# Refining a nanobody against a bacterial tetraphosphatase

The target is the symmetrical bis(5'-nucleosyl)-tetraphosphatase of an Oscillospiraceae bacterium. Its site spans several helices and loops, mixing charged side chains with aromatic and aliphatic patches.

Target sequence: MCKEITVAALDTLRALVGEKMSEYRFAHTRGVEQAVGELCALYLPEAAPQLRAAALLHDITKEWPREQAAAYIEAHGIALRPDEAASPKIWHGITAPLVIADEFSAFATPTVLSAVRWHTTGRSGMTLTEALLYLADYMEPTRTFADCVALRQAFFEAEPEKMDMAARLRHLWRVLLLSFDDTLAALAAEGAPVCADTLAAREYAAKMISRKEAEV

Starting nanobody sequence: QVQLQESGGGLVQAGGSLRLSCAASGSIIRGRNVGWYRQAPGKEREFVAGITRRGIKVYADSVKGRFTISRDNAKNTVYLQMNSLKPEDTAVYYCAVEPYFHKYSDTDNVAIASYWGQGTQVTVSS

Backbone model:
């Protein structure tokens, strides 16, 4: 077993997180927790406690004013790349792991920290736990944007529970590629900056679709 | 800035049909995700159907098989064909042009993030 995060610890964490964000954000947060539970059952059941904790914590700094996030990043000695500095909407992926380490240390495992760090942008070489949180965040059941509903439909209507693991993993990366393509298209249409990590994550997903699991 | 106008509502007997239209000023619907929502008295607004910019159609379970969403980009219009109507379909129906959604977005829910048209009343009598 990975680090033991108990049901009781998760219940306590859920109550604490609910006090640190709006009702709207907390409803989304609970949706992500539900979605990672379902995804972990399909792909990595032993990670479910850690990914539920990551889900609860992933947006803990999302509602910070930009100035607060910038000050926190500077206070921790982190230098943003120009593309990161241009994209303040991704900064909670940087600040949330720092808050977790400072204020929620019982949950500050490498798995939790990396999943939260990369949940917004993805990255090249993203791990399975990082991929599961990213996808859960995109398609969790409270999201009503048509692209989110369509991605959720594409994932579940293919009946991944009936696939063998190699096919199921290819399905995961195929749906992730769709999410990256939709994200990049929406950023371009909005005229918003693109973080380089998202471009790299998209290319990584495309590579993972073409690989056989036995060739890892 | 964007004006959305729903039309095509009215009174219909159960089992009947209506076709709703959502038109917008300019070309704002073209290339965008568009959704239909409804709100019955005393209830929260709920999703009915959506069409993505790529033409993928999505439906709430309660209307699947009875309602069809479509778009005509040349007319800058989205339609909701409603067949086999039931009294529980009685509501004010709204369309929304979705704000851009992507992983960097600040909001996760169209109902919070979008502006809405005036709505069109659909009443289904038994």
């Amino acid at each position: 077993m990975c680090k033991e995060i108990t049901v009781a610890a998760l219940d306590t964490l859920r109550a604490l997180v609910g006090e640190k964000m709006s009702e709207y954000r907390f409803a989304h947060t609970r949706g992500v927790e539900q979605a990672v539970g379902e995804l972990c059952a399909l792909y990595l059941p032993e990670a479910a406690p850690q990914l539920r904790a990551a889900a609860l914590l992933h947006d803990i700094t999302k509602e910070w004013p930009r100035e607060q996030a910038a000050a926190y990043i500077e206070a921790h000695g982190i230098a943003l790349r120009p593309d990161e500095a241009a994209s303040p909407k991704i900064w909670h992926g940087i600040t949330a792991p720092l808050v977790i380490a400072d204020e929620f240390s019982a949950f500050a495992t490498p798995t939790v920290l990396s999943a939260v760090r990369w949940h917004t942008t993805g990255r090249s070489g993203m791990t399975l736990t990082e991929a599961l949180l990213y996808l859960a965040d995109y398609m969790e059941p409270t999201r009503t944007f048509a692209d989110c509903v369509a991605l959720r439909q594409a994932f579940f209507e293919a009946e991944p529970e009936k696939m063998d693991m190699a096919a199921r993993l290819r399905h995961l990366w195929r749906v992730l590629l769709l999410s990256f393509d939709d994200t990049l298209a929406a950023l371009a249409a909005e005229g918003a900056p693109v973080c380089a990590d998202t471009l790299a994550a998209r290319e990584y997903a495309a590579k993972m679709i073409s690989r056989k699991e036995a060739e890892v | 800035q964007v004006q959305l106008q729903e039309s095509g509502g009215g009174l219909v007997q159960a089992g009947g049909s209506l076709r709703l239209s959502c038109a917008a000023s300019g070309s704002i619907i073209r290339g965008r995700n568009v959704g239909w929502y409804r709100q019955a008295p005393g209830k929260e607004r709920e999703f009915v159907a959506g069409i993505t910019r790529r033409g993928i159609k999505v439906y709430a379970d309660s209307v699947k098989g009875r309602f069809t969403i479509s778009r005509d980009n040349a007319k800058n219009t989205v339609y909701l064909q409603m067949n086999s109507l039931k009294p529980e379909d009685t509501a004010v129906y709204y369309c929304a042009v979705e704000p851009y959604f992507h992983k960097y977005s600040d909001t996760d829910n169209v109902a919070i993030a979008s502006y809405w048209g005036q709505g069109t009343q659909v009443t289904v009598s038994s």

The binder is a 126-residue nanobody, numbered sequentially and not by an antibody scheme. Of its three binding loops, CDR3 makes most of the starting contacts. All structures and outcomes here are computed, and none has been measured. Each step applies several mutations to the best design so far and is judged against that design.

1. Against the target, Y100I, S105N and D108S make for a worse predicted binder. In CDR3, Asp108 forms salt bridges with target Arg25 and Arg143, whereas the neutral serine keeps only a backbone hydrogen bond to target Tyr24. Asn105 loses a backbone hydrogen bond to target Lys62, and Ile100 lies against target Ala186 instead of Ala189 and Glu190. The lost charge pairing is a plausible cause, and the starting design stays.

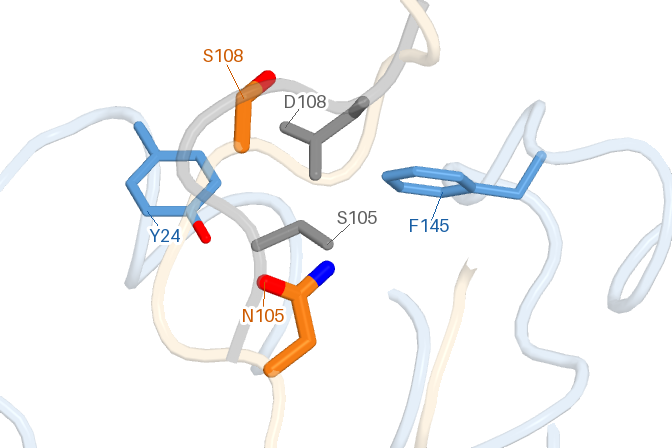
D108S and S105N near target Tyr24 and Phe145, with the old binder laid onto the new pose, old side chains in gray, new ones in orange and target residues in blue. Dashes in these pictures mark polar contacts in a single prediction; the text follows the consensus of the predictions, so the two can differ.

2. With E98I, Y100V, F101Y and V110F present, the binder's hold is predicted to loosen greatly. Ile98 gives up the glutamate's packing against target Phe145 and Ala146 and its hydrogen bond to the Ala146 backbone. Val100 and Phe110 only graze the target, and position 110 loses its backbone bond to target Thr144. Tyr101 adds hydrogen bonds, but apparently too little to offset the losses along this target loop.

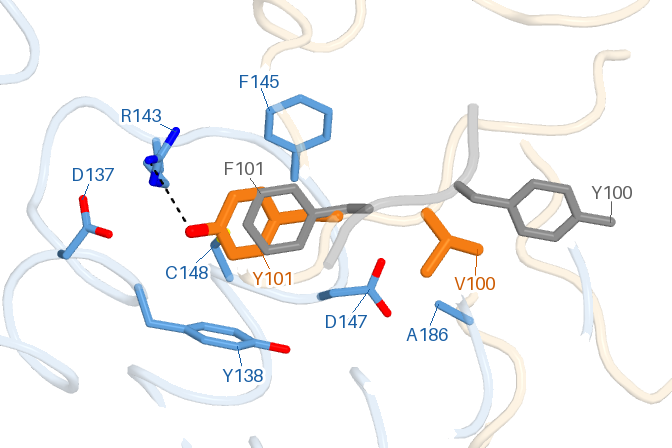
F101Y and Y100V among target Tyr138, Arg143, Phe145, Asp147 and Ala186.

3. As a result of R53Q, D106E, D108N and I112L, predicted affinity is lost. Glu106 keeps the aspartate's charge but not its salt bridge to target Lys89. Asn108 can hydrogen-bond to target Arg143, but a neutral amide cannot replace the salt bridges to that residue and Arg25. Binder positions 53 and 112 have little or no contact either way, which again points to lost charge pairs.

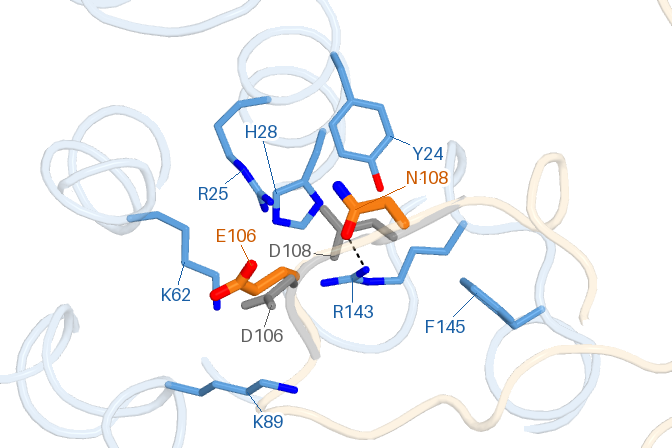
D108N and D106E with target Tyr24, Arg25, Lys62, Lys89 and Arg143.

4. E98Q, F101Y, D106M and A113S are expected to strengthen the complex. Tyr101 retains the phenylalanine's place among target Tyr138, Arg143, Phe145 and Cys148, adding a hydrogen bond to Arg143 and a backbone bond to Asp147. Unlike the earlier isoleucine, the polar Gln98 preserves the bond to target Ala146. Met106 rests against target Lys89 without a salt bridge, Ser113 brushes target Phe145, and the binder's framework Tyr37 now bonds to target Thr144. The added hydrogen bonds may explain the gain, and all four mutations are carried forward.

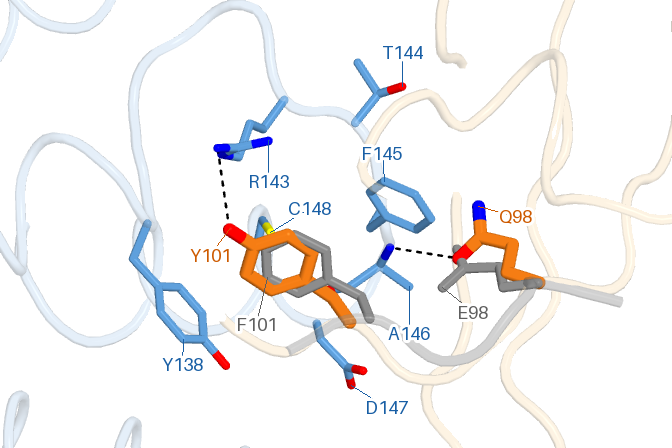
F101Y and E98Q beside target Tyr138 and the stretch from Arg143 to Cys148.

5. Against the best design so far, the variant with N33F, V58A, Y100W and S113P loses heavily on predicted affinity. No reliable pose emerges, so only the old contacts offer clues. In CDR1, Asn33 hydrogen-bonds to target Asp147, which a phenylalanine side chain cannot do. In CDR2, Val58 covers target Val149 and Ala150, and alanine would offer them less nonpolar surface.

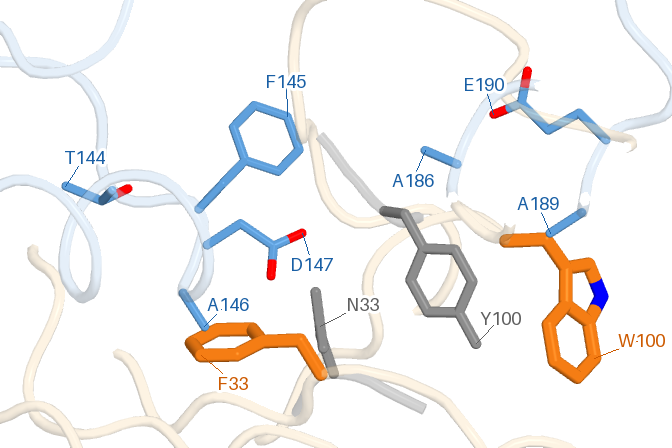
Y100W and N33F laid onto the earlier design's pose, near target Ala146, Asp147, Ala186 and Ala189.

6. What Y100G, K103P, M106E and N109L do to modelled binding is weaken it. Pro103 keeps the lysine's packing against target Thr120, Tyr134 and Tyr138, but drops its hydrogen bonds and its salt bridge to target Asp137. Gly100 has no side chain to lay over target Ala186 and Ala189, and binder Asp108 loses its bridge to target Arg25. Meanwhile, Glu106 pairs with target Lys89, and Leu109 moves from target Tyr24 to Phe145. With so many exchanges, no single mutation can be blamed.

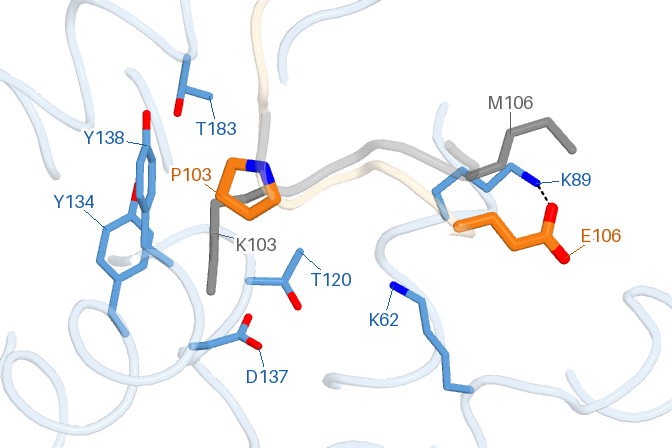
K103P and M106E with target Lys89, Thr120, Tyr134, Asp137 and Tyr138.

7. K103T, D108S and N109F make for a far worse binder in the prediction. The variant cannot be placed on the target with confidence. Beforehand, Lys103 pairs with target Asp137, Asp108 with target Arg25, Lys62 and Arg143, and Asn109 leans on target Tyr24. Removing both charges at once may leave CDR3 poorly anchored.

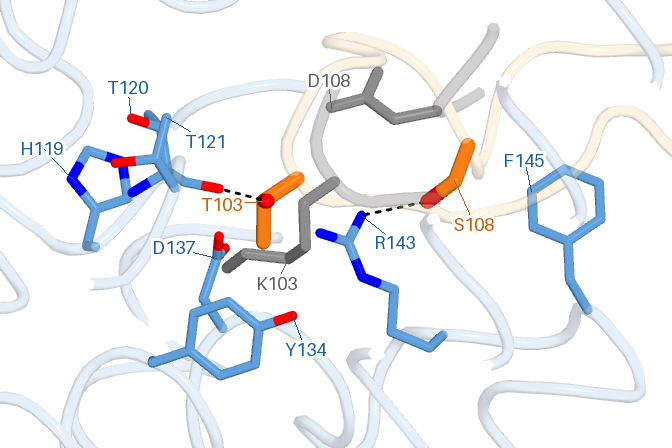
K103T and D108S with target Thr120, Tyr134, Asp137 and Arg143.

8. With K57T, Y101F and V110L in place, the binder's grip is expected to stay about the same. Phe101 loses the hydroxyl's bond to target Arg143 but keeps the ring packing and the backbone bond to target Asp147. In CDR2, Thr57 gains a backbone bond to target Gln153, while Leu110 meets target Phe145 as valine does. The ring at binder position 101 seems to matter more than its hydroxyl, although gains could be masking a loss. These mutations are not kept.

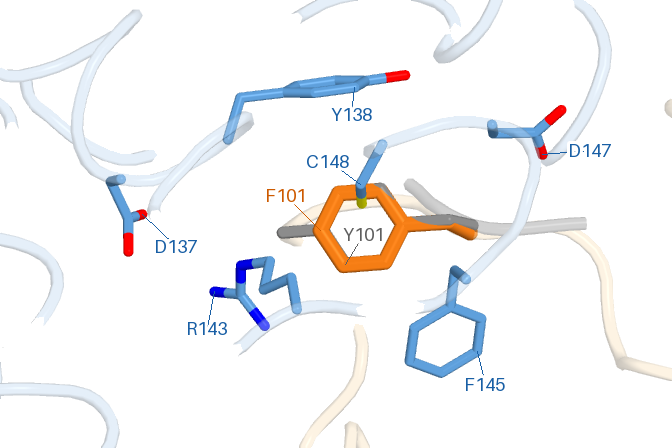
Y101F among target Tyr138, Arg143, Phe145, Asp147 and Cys148.

9. As a result of R54Y, V58D, Y100D and N109I, a great deal of computed affinity is lost. There is no trustworthy pose from which to read new contacts. The mutations remove the charge that pairs CDR2's Arg54 with target Asp182. They also put acids where Val58 and Tyr100 cover nonpolar target residues, and burying an unpaired charge is usually costly.

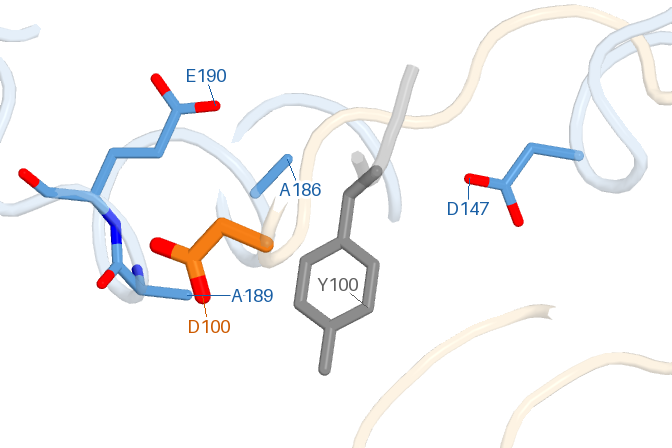
Y100D laid onto the earlier design's pose, near target Asp147, Ala186, Ala189 and Glu190.

10. I51T, R54Q, Y100F and Y104W are expected to leave the complex about as strong as before. Trp104 loses the tyrosine's hydrogen bonds to target Cys195 and Thr198, but spreads over a broad patch that includes target Ile90, Thr120, Thr183 and Leu187. Gln54 gives up the bridge to target Asp182, while Phe100 and Thr51 behave like their predecessors. Wider packing may balance the lost polar contacts, and the design from step 4 stays.

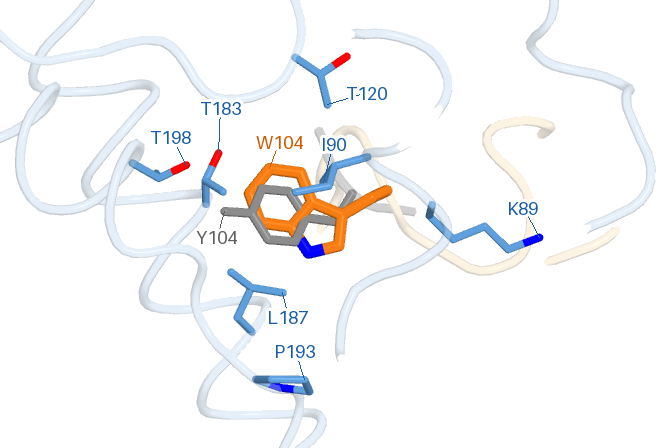
Y104W among target Ile90, Thr120, Thr183, Leu187 and Thr198.

11. Against the best design so far, the variant with Y100S, T107N and V110L wins on predicted affinity. Leu110 reaches target Thr144 as well as Phe145, and binder Tyr59 gains a backbone bond to target Gln153. Yet Ser100 sheds the ring's packing on target Ala186 and Ala189, Asn107 makes no lasting contact, and binder Tyr37 loses contacts with target Thr144. The contacts do not clearly explain the gain. All three mutations are carried forward.

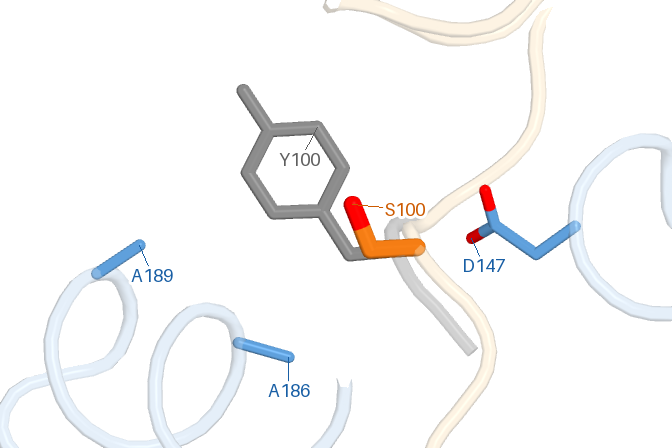
Y100S near target Asp147, Ala186 and Ala189.

12. What R30S, K103P and M106E do to predicted binding is leave it roughly as it is. Pro103 again trades the lysine's polar bonds for added packing against target Thr183. Glu106 forms a salt bridge with target Arg66 in place of the methionine's contact with target Lys89, and CDR1 position 30 stays out of the interface. The variant is not kept, but it suggests that the charge of binder Lys103 is dispensable here.

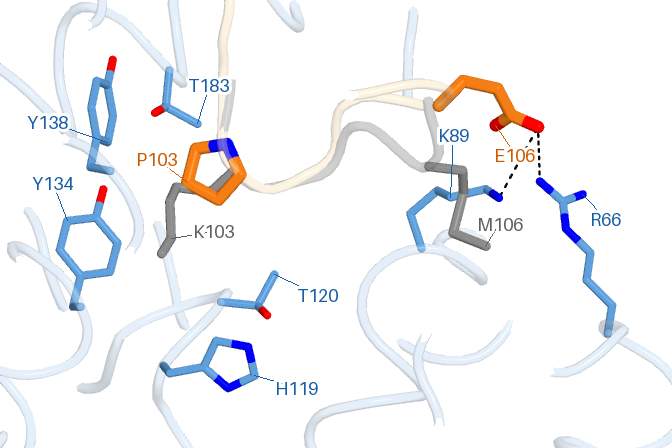
K103P and M106E with target Arg66, Lys89, Thr120, Tyr134 and Thr183.

13. Against the target, N33S, K103P, S105I and M106E make for a better predicted binder. Where Ser105 only skims target Lys89, Ile105 sets a branched nonpolar side chain against target Phe145. Ser33 preserves the bond to target Asp147, Pro103 packs as in step 12, and Glu106 bonds through its backbone to target Lys89. Since K103P and M106E also appear in that tied variant, the new contact at binder position 105 is an attractive explanation, though N33S may contribute. All four mutations are carried forward.

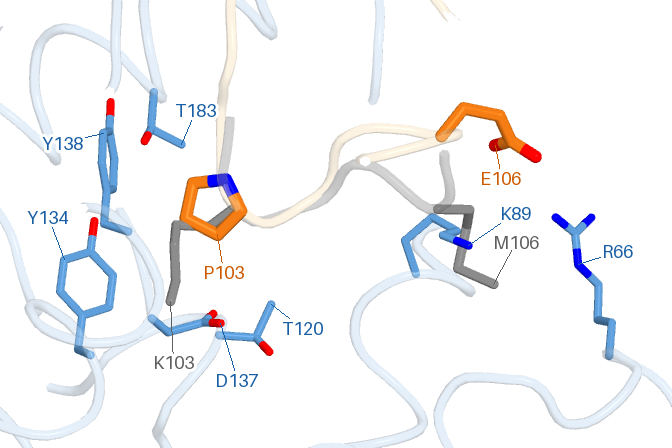
K103P and M106E with target Lys89, Thr120, Tyr134, Asp137 and Tyr138.

14. Once R54W, V58I, E106T and D108N are present, the binder's hold is predicted to loosen sharply. The pose becomes too uncertain to interpret. In the preceding design, Arg54 pairs with target Asp182, and Asp108 with target Arg25 and Arg143. Neutral replacements would erase salt bridges in both CDR2 and CDR3, which may account for the decline.

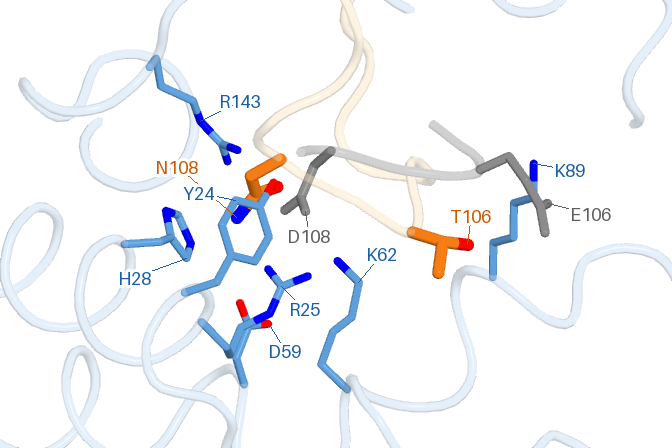
D108N and E106T with target Tyr24, Arg25, Lys62, Lys89 and Arg143.

15. As a result of P103N, Y104W, I105R and N109H, modelled affinity falls steeply. Asn103, Trp104 and His109 make no stable target contact, and Arg105 merely grazes target Lys62 instead of covering Phe145. Binder Tyr101 also loses part of its hold. Tryptophan at position 104 is accommodated in step 10, so the trouble probably lies with the neighbouring mutations or the combination.

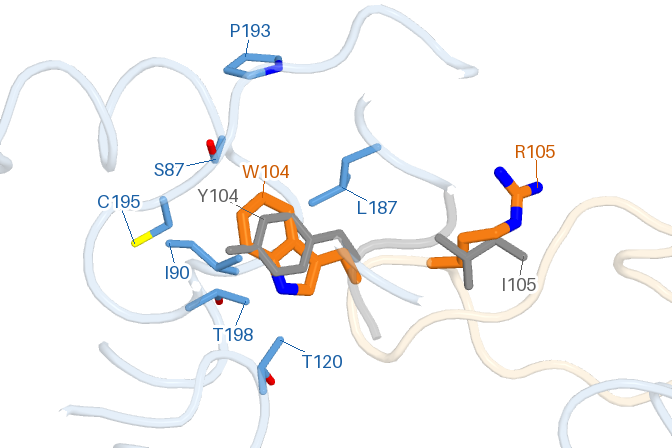
Y104W and I105R with target Ser87, Ile90, Leu187, Cys195 and Thr198.

16. P103N, Y104L, D108Q and L110I are expected to weaken the complex greatly. The binder shifts: Asn103 leaves target Tyr134 and Tyr138, and Leu104 lies against target Phe145 instead of the patch around Ile90 and Leu187. Gln108 and Ile110 lose steady contact, and the binder's framework Lys64 loses its salt bridge to target Glu157. New contacts from binder Arg32 and Arg53 apparently cannot replace so many CDR3 anchors.

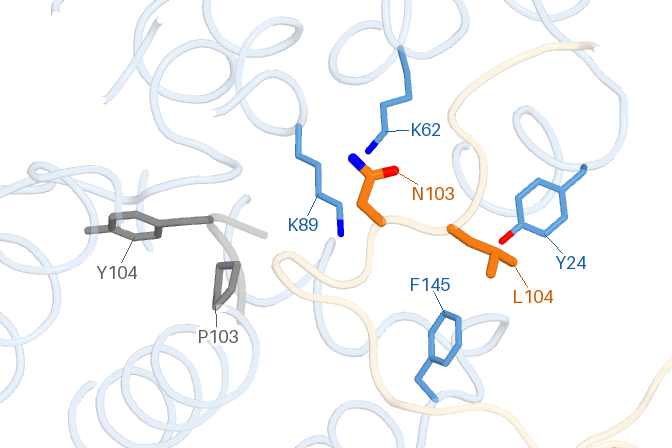
Y104L and P103N near target Tyr24, Lys62, Lys89 and Phe145, with the old binder laid onto the new pose.

The best design overall comes from step 13. It is predicted to bind far better than the start, with a confidently modelled interface, and carries N33S, E98Q, Y100S, F101Y, K103P, S105I, D106E, T107N, V110L and A113S.

Final nanobody sequence: QVQLQESGGGLVQAGGSLRLSCAASGSIIRGRSVGWYRQAPGKEREFVAGITRRGIKVYADSVKGRFTISRDNAKNTVYLQMNSLKPEDTAVYYCAVQPSYHPYIENDNLAISSYWGQGTQVTVSS

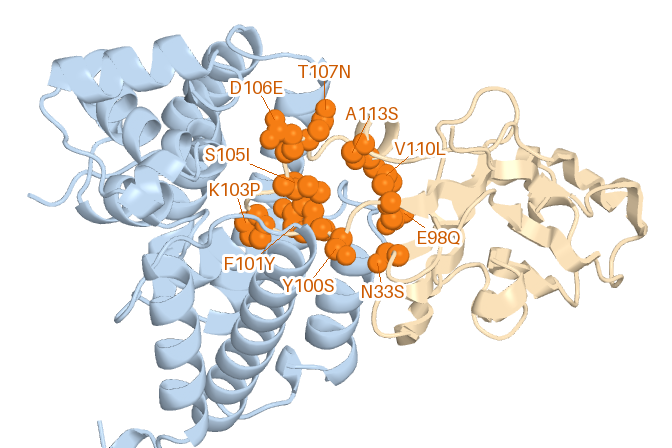
The whole final complex, with the target in pale blue, the binder in pale orange and side chains that differ from the start as orange spheres.

Because mutations always arrive in groups, the preferences at single positions are inferences. The predictions favor a CDR3 that surrounds target Phe145 with an aromatic ring at binder position 101, aliphatic side chains at 105 and 110, and a polar residue such as Gln98 that bonds to the target's Ala146 backbone. They also favor keeping binder His102 against target Leu187 and Glu190, proline or lysine at 103 against target Tyr134 and Tyr138, and a large aromatic at 104 against target Ile90 and Leu187. Binder position 100 can be as small as serine, and 106 accepts methionine or glutamate.

The predictions most consistently favor keeping binder Asp108 between target Arg25 and Arg143, since every variant that neutralizes it fares worse. Outside CDR3, they favor a small hydrogen-bonding residue at binder position 33 and valine at 58. They disfavor bulky aromatics in place of binder Arg54, asparagine at 103, acids over nonpolar patches, and the removal of several anchoring contacts at once.